# Side-chain swaps in a nanobody designed against prephenate dehydrogenase

The target was prephenate dehydrogenase from Alteromonadaceae, possibly a single domain of it.

Target sequence: MSKIIEALNENLRVIYRKSVDADAALNTLQAKGKGKFDSVFVDGSGFTTRNKRFGPYVEELAGEVAQLVDADPSTLNKELPAIVKKIELLLTTLTQFKKTVS

Starting nanobody, numbered sequentially along the chain: QVQLVESGGGLVQAGGSLRLSCAASRRLGYFAIMAWFRQAPGKEREFVAKIIINIDITTYGDSVKGRFTISRDKGKNTVYLQMDSLKPEDTAVYYCAAKRNFKMSNDPDGFDYWGQGTQVTVSS

Backbone model:
């Protein structure tokens, strides 16, 4: 098992837990008629998903990380930078969102 | 060919404990998410617990949170459901289920692989 894959999964665990909390907060806000927006991330983020919740973005990222488990080294090196950017984007955004709703 | 086989069901008194096992015919890493569902007579299938295999994140239905624990065996292709503080309301057929995508919905229709179920009966 690659140490790189272990690190990706560790980050994914953190992102998953934060996204569940964030989406619960978004559900509460929208039930009160607050927080109108079209999607969490705009075009150019690298995600193919467009959604008002974090969960679907985490689902996309999780699938991409899972596909790397058996990838050869050239595929891993090619795909890894985009995955790392998505991890960083999600972590940064989830942290900022938590500050906003605290 | 994928098979899921549950075991460990039986009759137990209220307040007691049981541990269910789900043996998979494939390595657990073949699946993204494995879960337990239950169905009492005359009721719809209810989500009980799930585990996201690669990251070992667990989630529970509100009615069982704090009493049930889902886990996996790293040496066997097996997922467990430890059921503590059992109540008569926990009486149901318990099903092991799995899917190969990471969709977070707990809708049974999203799960592609199912066991045949094991009966759990909790008497007062």
């Amino acid at each position: 098992m690659s140490k790189i894959i272990e690190a990706l999964n560790e980050n994914l665990r953190v992102i998953y837990r934060k996204s569940v909390d964030a989406d619960a907060a978004l559900n509460t806000l929208q039930a009160k008629g607050k927080g109108k927006f079209d999607s969490v991330f705009v075009d150019g983020s690298g995600f193919t998903t467009r959604n008002k919740r974090f969960g679907p973005y985490v689902e996309e990222l999780a699938g991409e990380v899972a596909q790397l488990v058996d990838a050869d080294p050239s595929t891993l090196n090619k795909e890894l930078p985009a995955i790392v950017k998505k991890i960083e984007l999600l972590l940064t955004t989830l942290t900022q969102f938590k500050k906003t709703v605290s | 060919q994928v098979q899921l086989v549950e075991s460990g069901g039986g009759l137990v008194q209220a307040g007691g404990s049981l541990r269910l096992s789900c043996a998979a015919s494939r390595r657990l890493g073949y699946f993204a998410i494995m879960a337990w569902f239950r169905q009492a007579p005359g009721k719809e299938r209810e989500f009980v617990a799930k585990i996201i295999i690669n990251i070992d994140i667990t989630t529970y239905g509100d009615s069982v949170k704090g009493r049930f624990t889902i886990s996996r065996d790293k040496g066997k292709n097996t997922v467990y459901l430890q059921m503590d503080s059992l109540k008569p309301e926990d009486t149901a057929v318990y099903y092991c289920a799995a899917k190969r995508n990471f969709k977070m919905s707990n809708d049974p229709d999203g799960f592609d692989y199912w066991g045949q179920g094991t009966q759990v009966t909790v008497s007062s």

All structures and binding outcomes described here were computed by a model, and none was measured.

## 1. I52D and I57T

The CDR2 swaps I52D and I57T together were predicted to be strongly deleterious. In the starting nanobody, both isoleucines lay against the target's Y16, and I57 also met the target's R13. The model could not place the mutant reliably. Trading nonpolar side chains for charged and polar ones probably spoiled the cover over the tyrosine ring, though neither swap could be blamed individually. The starting design remained the current lead.

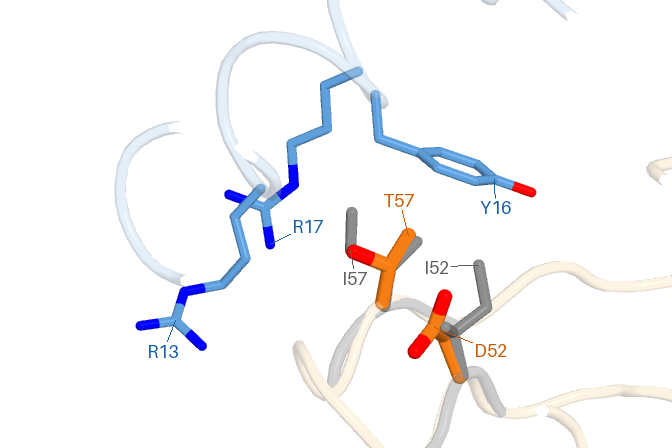
I52D and I57T laid onto the earlier design's pose near R13, Y16 and R17, with old side chains in gray, new ones in orange and target residues in blue. These views use one predicted model apiece and draw its polar contacts as dashes; the description keeps to bonds found in a majority of the models.

## 2. I52V

With I52V in CDR2, the nanobody was more likely to bind, by the model, and this mutant became the current lead. Valine touched the target's Y16 just as isoleucine had, so the contacts did not explain the gain. Being one carbon smaller but still nonpolar and branched, it may have fitted a tight space more easily.

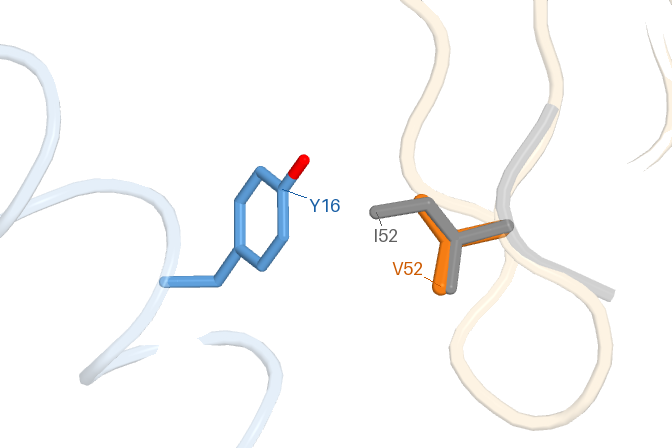
I52V beside the target's Y16.

## 3. M104F

The CDR3 swap M104F scored below the current lead and was set aside. Methionine had rested against the target's Y16, G55, V58 and E59, with a backbone hydrogen bond to E59. Phenylalanine kept all of this except G55. In CDR2, the nanobody's T59 gained a hydrogen bond to Y16, but V52 and I55 lost touch with that residue. In this setting, the rigid ring seemed to disturb its neighbors' packing around the tyrosine.

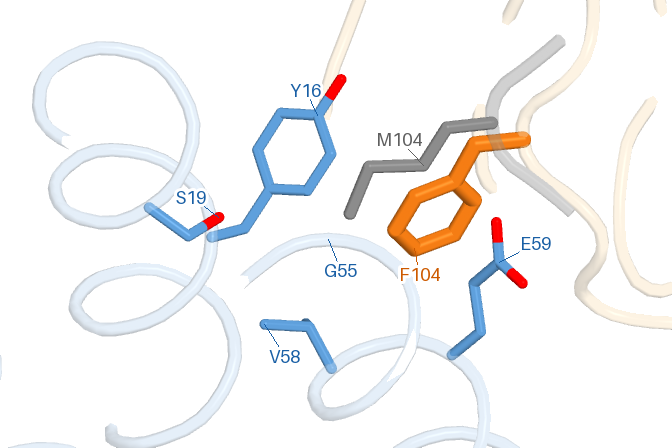
M104F among the target's Y16, S19, G55, V58 and E59.

## 4. I57L

I57L, in CDR2, was predicted to be deleterious and was not kept. In the current lead, isoleucine spanned the target's R13, Y16 and R17, whereas leucine reached only Y16 and R17. The two side chains are isomers, but isoleucine branches closer to the backbone, a shape that may have suited the nonpolar stem of R13.

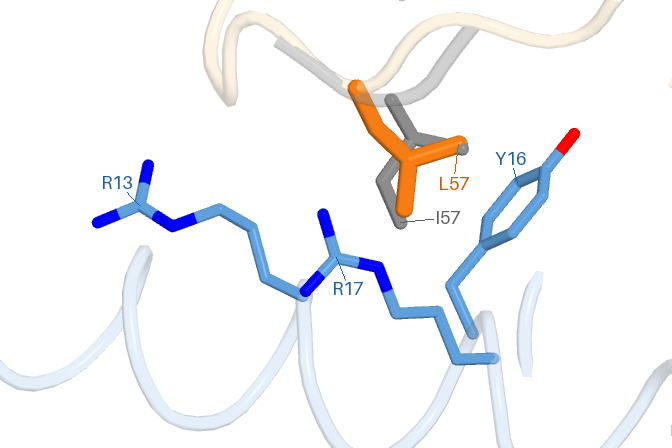
I57L next to the target's R13, Y16 and R17.

## 5. I55M and M104F

Combining I55M in CDR2 with M104F in CDR3 gave a mutant that scored below the current lead, which stayed in place. I55 had nestled among the target's N9, L12, R13 and Y16. Methionine touched L12 and A62 instead, while preserving the backbone hydrogen bond with R13.

F104 again gave up the target's G55, and the nanobody's V52 lost Y16, although N54 gained a backbone hydrogen bond with the target's N9. Since M104F alone had already been unfavorable, the share due to I55M was unclear.

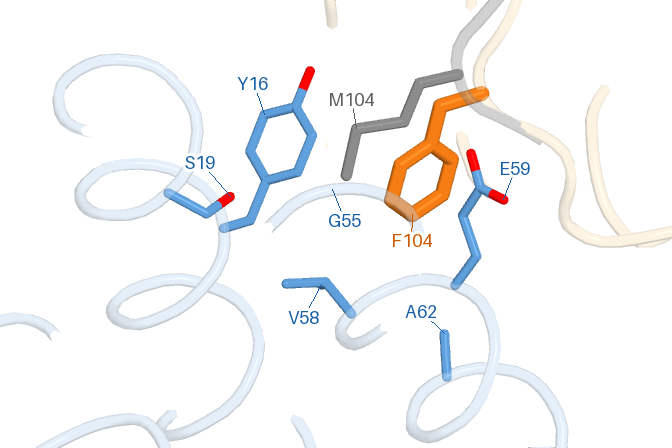
M104F with the target's Y16, S19, G55, V58, E59 and A62.

## 6. F102Y

By the model, F102Y in CDR3 made the nanobody less likely to bind, and phenylalanine was retained. Its ring lay over the target's A62, G63 and A66, small residues that leave a flat, nonpolar patch on a helix. Tyrosine covered the same patch and also reached the target's E59, so lost contacts did not account for the result. Its hydroxyl may have shed water without finding a good hydrogen-bond partner.

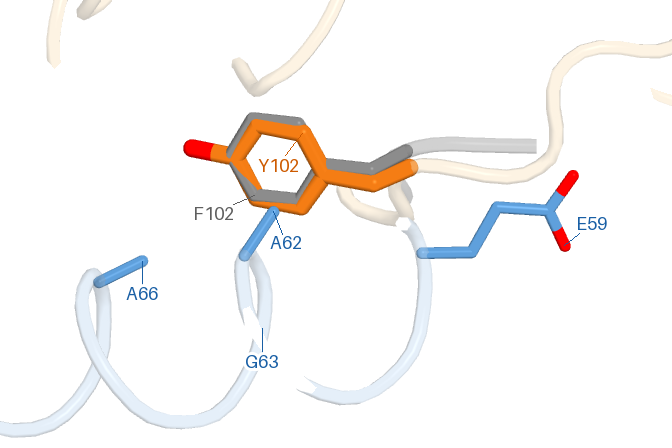
F102Y over the target's E59, A62, G63 and A66.

## 7. I55V and F102P

The mutant carrying I55V in CDR2 and F102P in CDR3 scored far below the current lead and was dropped. Valine held the target's N9 and L12 but lost Y16 and R13, including the backbone hydrogen bond. Proline touched only G63 of the patch that phenylalanine had covered.

The nanobody shifted on the target, pulling V52 and M104 off Y16 and I57 off R13. New polar links formed, from its K50 to the target's E59, N54 to N9 and R100 to Q67. These apparently could not replace the nonpolar packing lost when both side chains shrank.

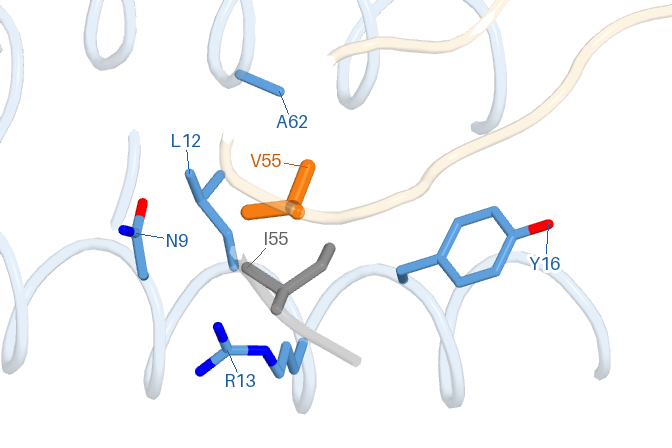
I55V near the target's N9, L12, R13, Y16 and A62.

## 8. K50F and N54H

Together, the CDR2 swaps K50F and N54H were predicted to be beneficial, and both entered the current lead. Position 50 only grazed the target's Y16, whether as lysine or phenylalanine. Asparagine 54 had merely brushed the target's N9, whereas histidine made a backbone hydrogen bond with it and leaned against the target's V69.

Nearby, the nanobody's I55 gained A62 and its T59 formed a hydrogen bond to Y16, while V52 and I55 left Y16 and M104 left G55. The histidine's new contacts offered a plausible reason for the gain, but removing the lysine's charge could also have contributed.

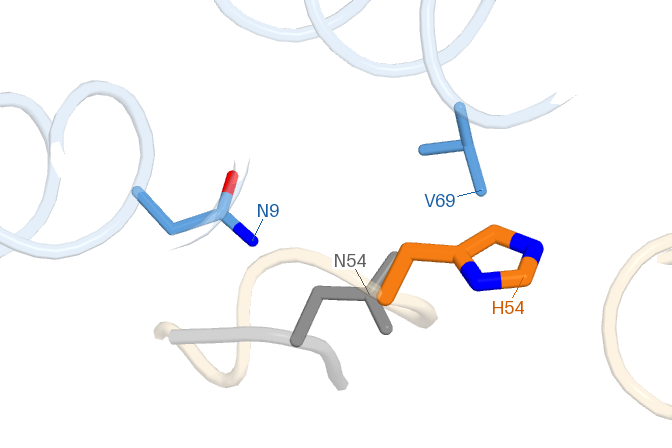
N54H beside the target's N9 and V69.

## 9. I55T and T58W

I55T with T58W, both in CDR2, left the nanobody much less likely to bind, by the model, and neither was adopted. Threonine 55 kept the target's L12 and A62 but lost N9 and the backbone hydrogen bond with R13. The nanobody's T58 had only skimmed the target's Y16 and R17, and tryptophan settled against R13 instead.

H54 picked up the target's A66, but T59 lost its hydrogen bond to Y16. Either a polar group in a nonpolar site or the bulk of tryptophan could have unsettled the loop.

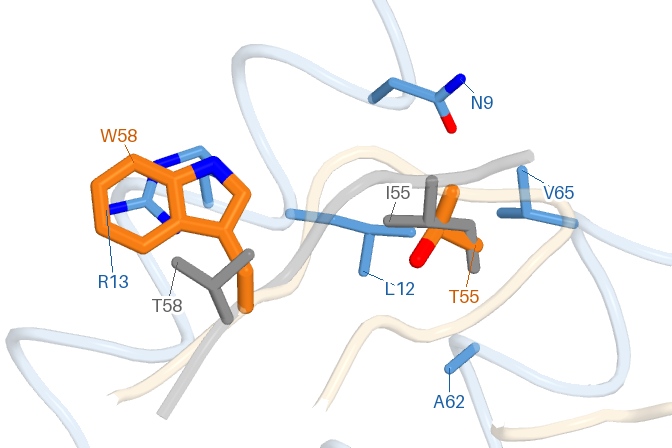
I55T and T58W near the target's N9, L12, R13, A62 and V65.

## 10. I55M

On its own, I55M in CDR2 was predicted to be strongly deleterious, leaving the current lead unchanged. Isoleucine had sat against the target's N9, L12 and A62, with its backbone hydrogen bond to R13. With methionine, the model found no dependable binding arrangement. Nonpolar character was apparently not enough, and isoleucine's compact, branched shape probably mattered too.

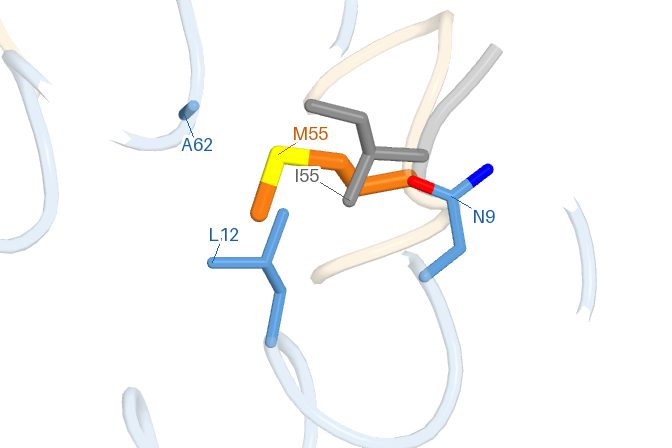
I55M by the target's N9, L12 and A62.

## 11. M104F

Made in the design carrying F50 and H54, the CDR3 swap M104F scored above the current lead and was carried forward. Methionine here touched only the target's Y16 and E59. Phenylalanine added V58 and kept the backbone hydrogen bond with E59, while the neighboring K103 regained the salt bridge to E59 seen in the starting design.

The same swap had been unfavorable in mutant 3, where it cost the nanobody's V52 and I55 their contacts with Y16. Those contacts were already gone here, so the ring may have added packing without the earlier penalty.

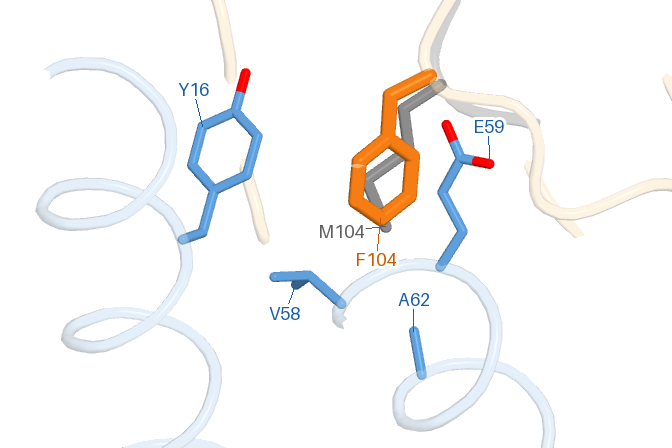
M104F against the target's Y16, V58, E59 and A62.

## 12. F102P

F102P alone, in CDR3, made binding far less likely, by the model, and was discarded. Phenylalanine had covered the target's A62, G63 and A66, but the proline mutant yielded no trustworthy complex. Proline lacks the broad aromatic face and also constrains the backbone, and either property could have harmed this loop.

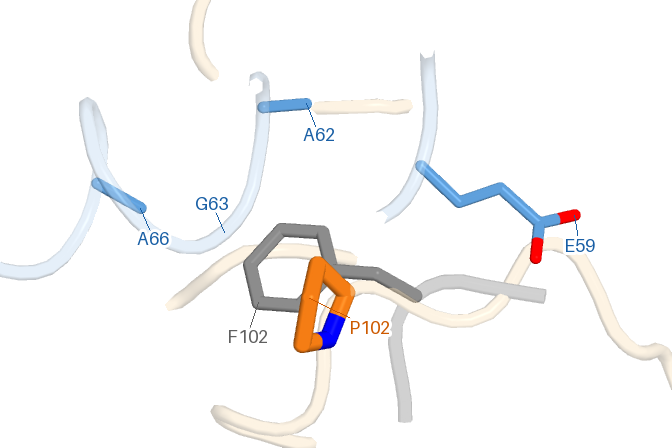
F102P near the target's E59, A62, G63 and A66.

## 13. H54Q

The CDR2 mutant H54Q scored far below the current lead, so histidine stayed. Glutamine still touched the target's V69 but lost the backbone hydrogen bond with N9. Although a backbone bond need not involve the side chain, the flat histidine ring may have positioned the loop better than a flexible amide did.

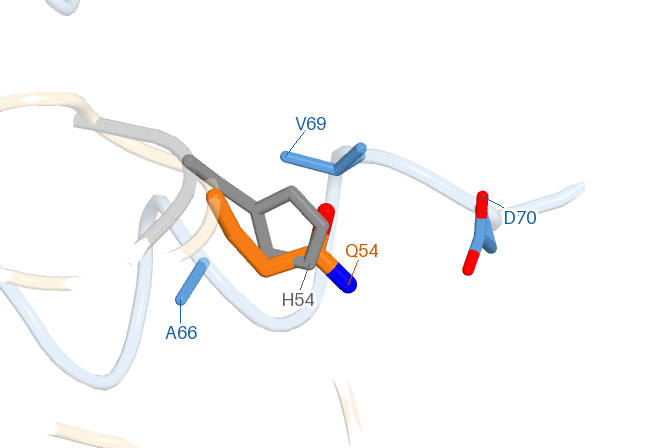
H54Q near the target's A66, V69 and D70.

## 14. V52I

Restoring isoleucine in CDR2 with V52I was predicted to be highly deleterious, and valine was kept. V52 had no persistent contact with the target in the current lead, and isoleucine only brushed the target's Y16. The nanobody's I55 lost A62, while H54 gained A66. Taken with mutant 2, this suggested an indirect role, in which the extra carbon nudged the loop out of its best fit.

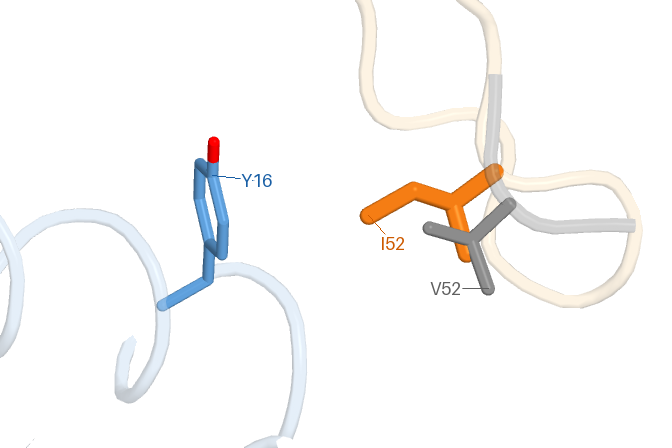
V52I beside the target's Y16.

## 15. F104V

With F104V in CDR3, the nanobody was much less likely to bind, by the model, and the current lead stood. Phenylalanine had bridged the target's Y16, V58 and E59, whereas the valine mutant could not be positioned with confidence. Valine was probably too short for a gap that both methionine and phenylalanine could span.

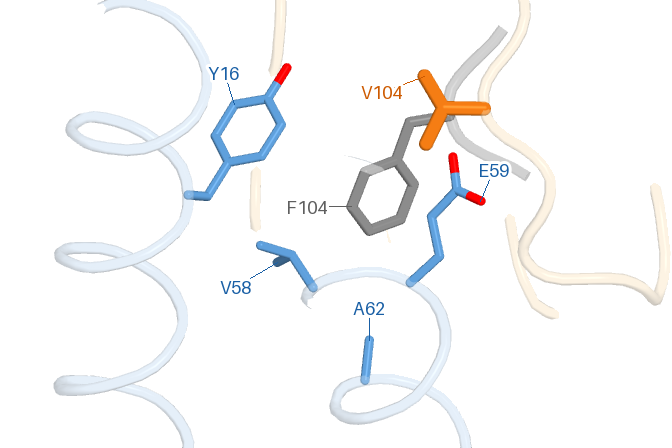
F104V laid onto the earlier design's pose, near the target's Y16, V58, E59 and A62.

## 16. F104Y

F104Y, at the same CDR3 position, scored far below the current lead and was not retained. In place of phenylalanine's fit against the target's Y16, V58 and E59, the model offered no reliable arrangement. The only chemical difference was a hydroxyl, suggesting that this site lacked either the room or a polar partner for it.

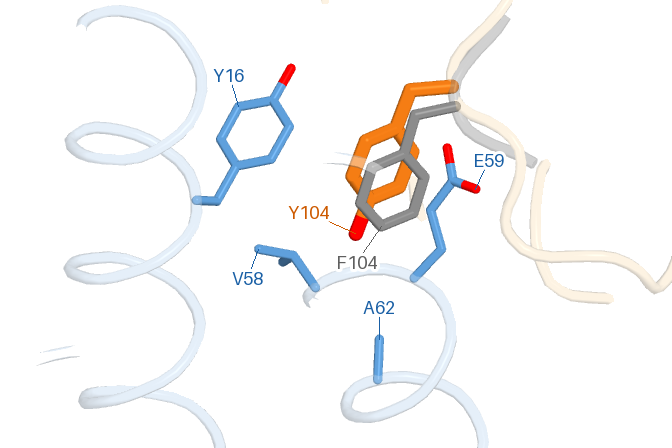
F104Y with the target's Y16, V58, E59 and A62.

## 17. I57L

In this later background, I57L in CDR2 was predicted to be strongly deleterious, and isoleucine remained. It had contacted the target's L12, R13 and Y16, of which leucine kept only Y16. The nanobody's H54 gained A66, evidently without making up the loss. As in mutant 4, leucine let go of R13, which strengthened the inference that the branch point mattered.

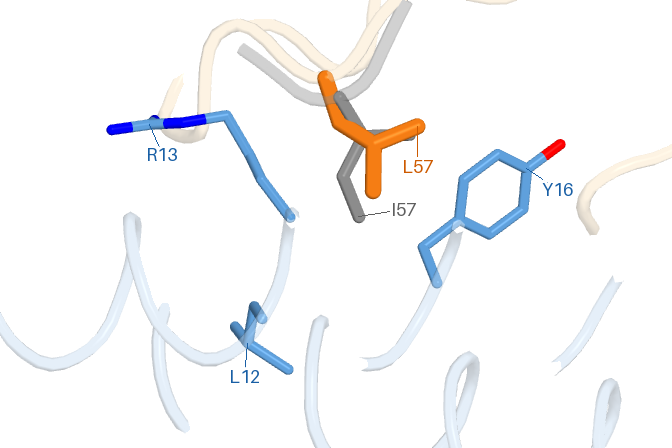
I57L near the target's L12, R13 and Y16.

## 18. T59L

The CDR2 swap T59L scored below the current lead and was left out. Threonine had made a hydrogen bond to the target's Y16, while leucine, having no hydroxyl, only grazed it. A salt bridge appeared between the nanobody's R27 and the target's D70, but apparently did not compensate.

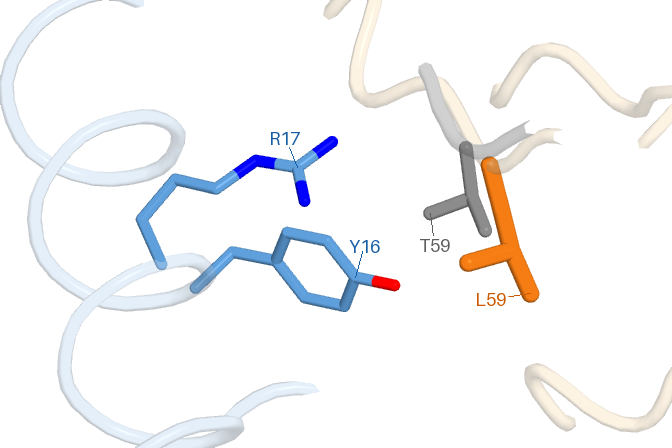
T59L beside the target's Y16 and R17.

## What the predictions favored

The best design was mutant 11, which carried K50F, I52V, N54H and M104F. It scored far above the starting nanobody, and its interface was modelled with confidence.

Final nanobody: QVQLVESGGGLVQAGGSLRLSCAASRRLGYFAIMAWFRQAPGKEREFVAFIVIHIDITTYGDSVKGRFTISRDKGKNTVYLQMDSLKPEDTAVYYCAAKRNFKFSNDPDGFDYWGQGTQVTVSS

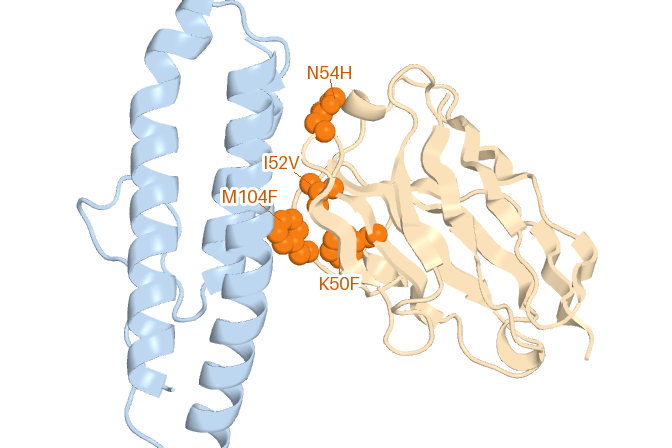
The whole final complex, with the target in pale blue, the nanobody in pale orange and side chains that differ from the start as orange spheres.

The predictions favored closely fitted nonpolar side chains on the target's helices. In CDR2, that meant isoleucine at 55, against the target's N9, L12 and A62 and backbone-bonded to R13, and isoleucine at 57, against L12, R13 and Y16. Behind them, valine was preferred to isoleucine at 52. In CDR3, phenylalanine suited 102, over the target's A62, G63 and A66. It also suited 104, against Y16, V58 and E59, but only once F50 and H54 were present.

Polar links completed the modelled interface. The nanobody's H54 made a backbone hydrogen bond with the target's N9 while resting on V69, and its T59 bonded to Y16. The target's E59 took a backbone hydrogen bond from F104 and a salt bridge from K103. K103 was never varied and F50 was never tested alone, so their individual worth remained uncertain.

The predictions argued against tyrosine at 102 or 104, proline at 102, valine at 104, glutamine at 54 and leucine in place of the hydroxyl-bearing T59. Even methionine at 55 and leucine at 57 were disfavored, so the target appeared to select for side-chain shape as well as nonpolar character.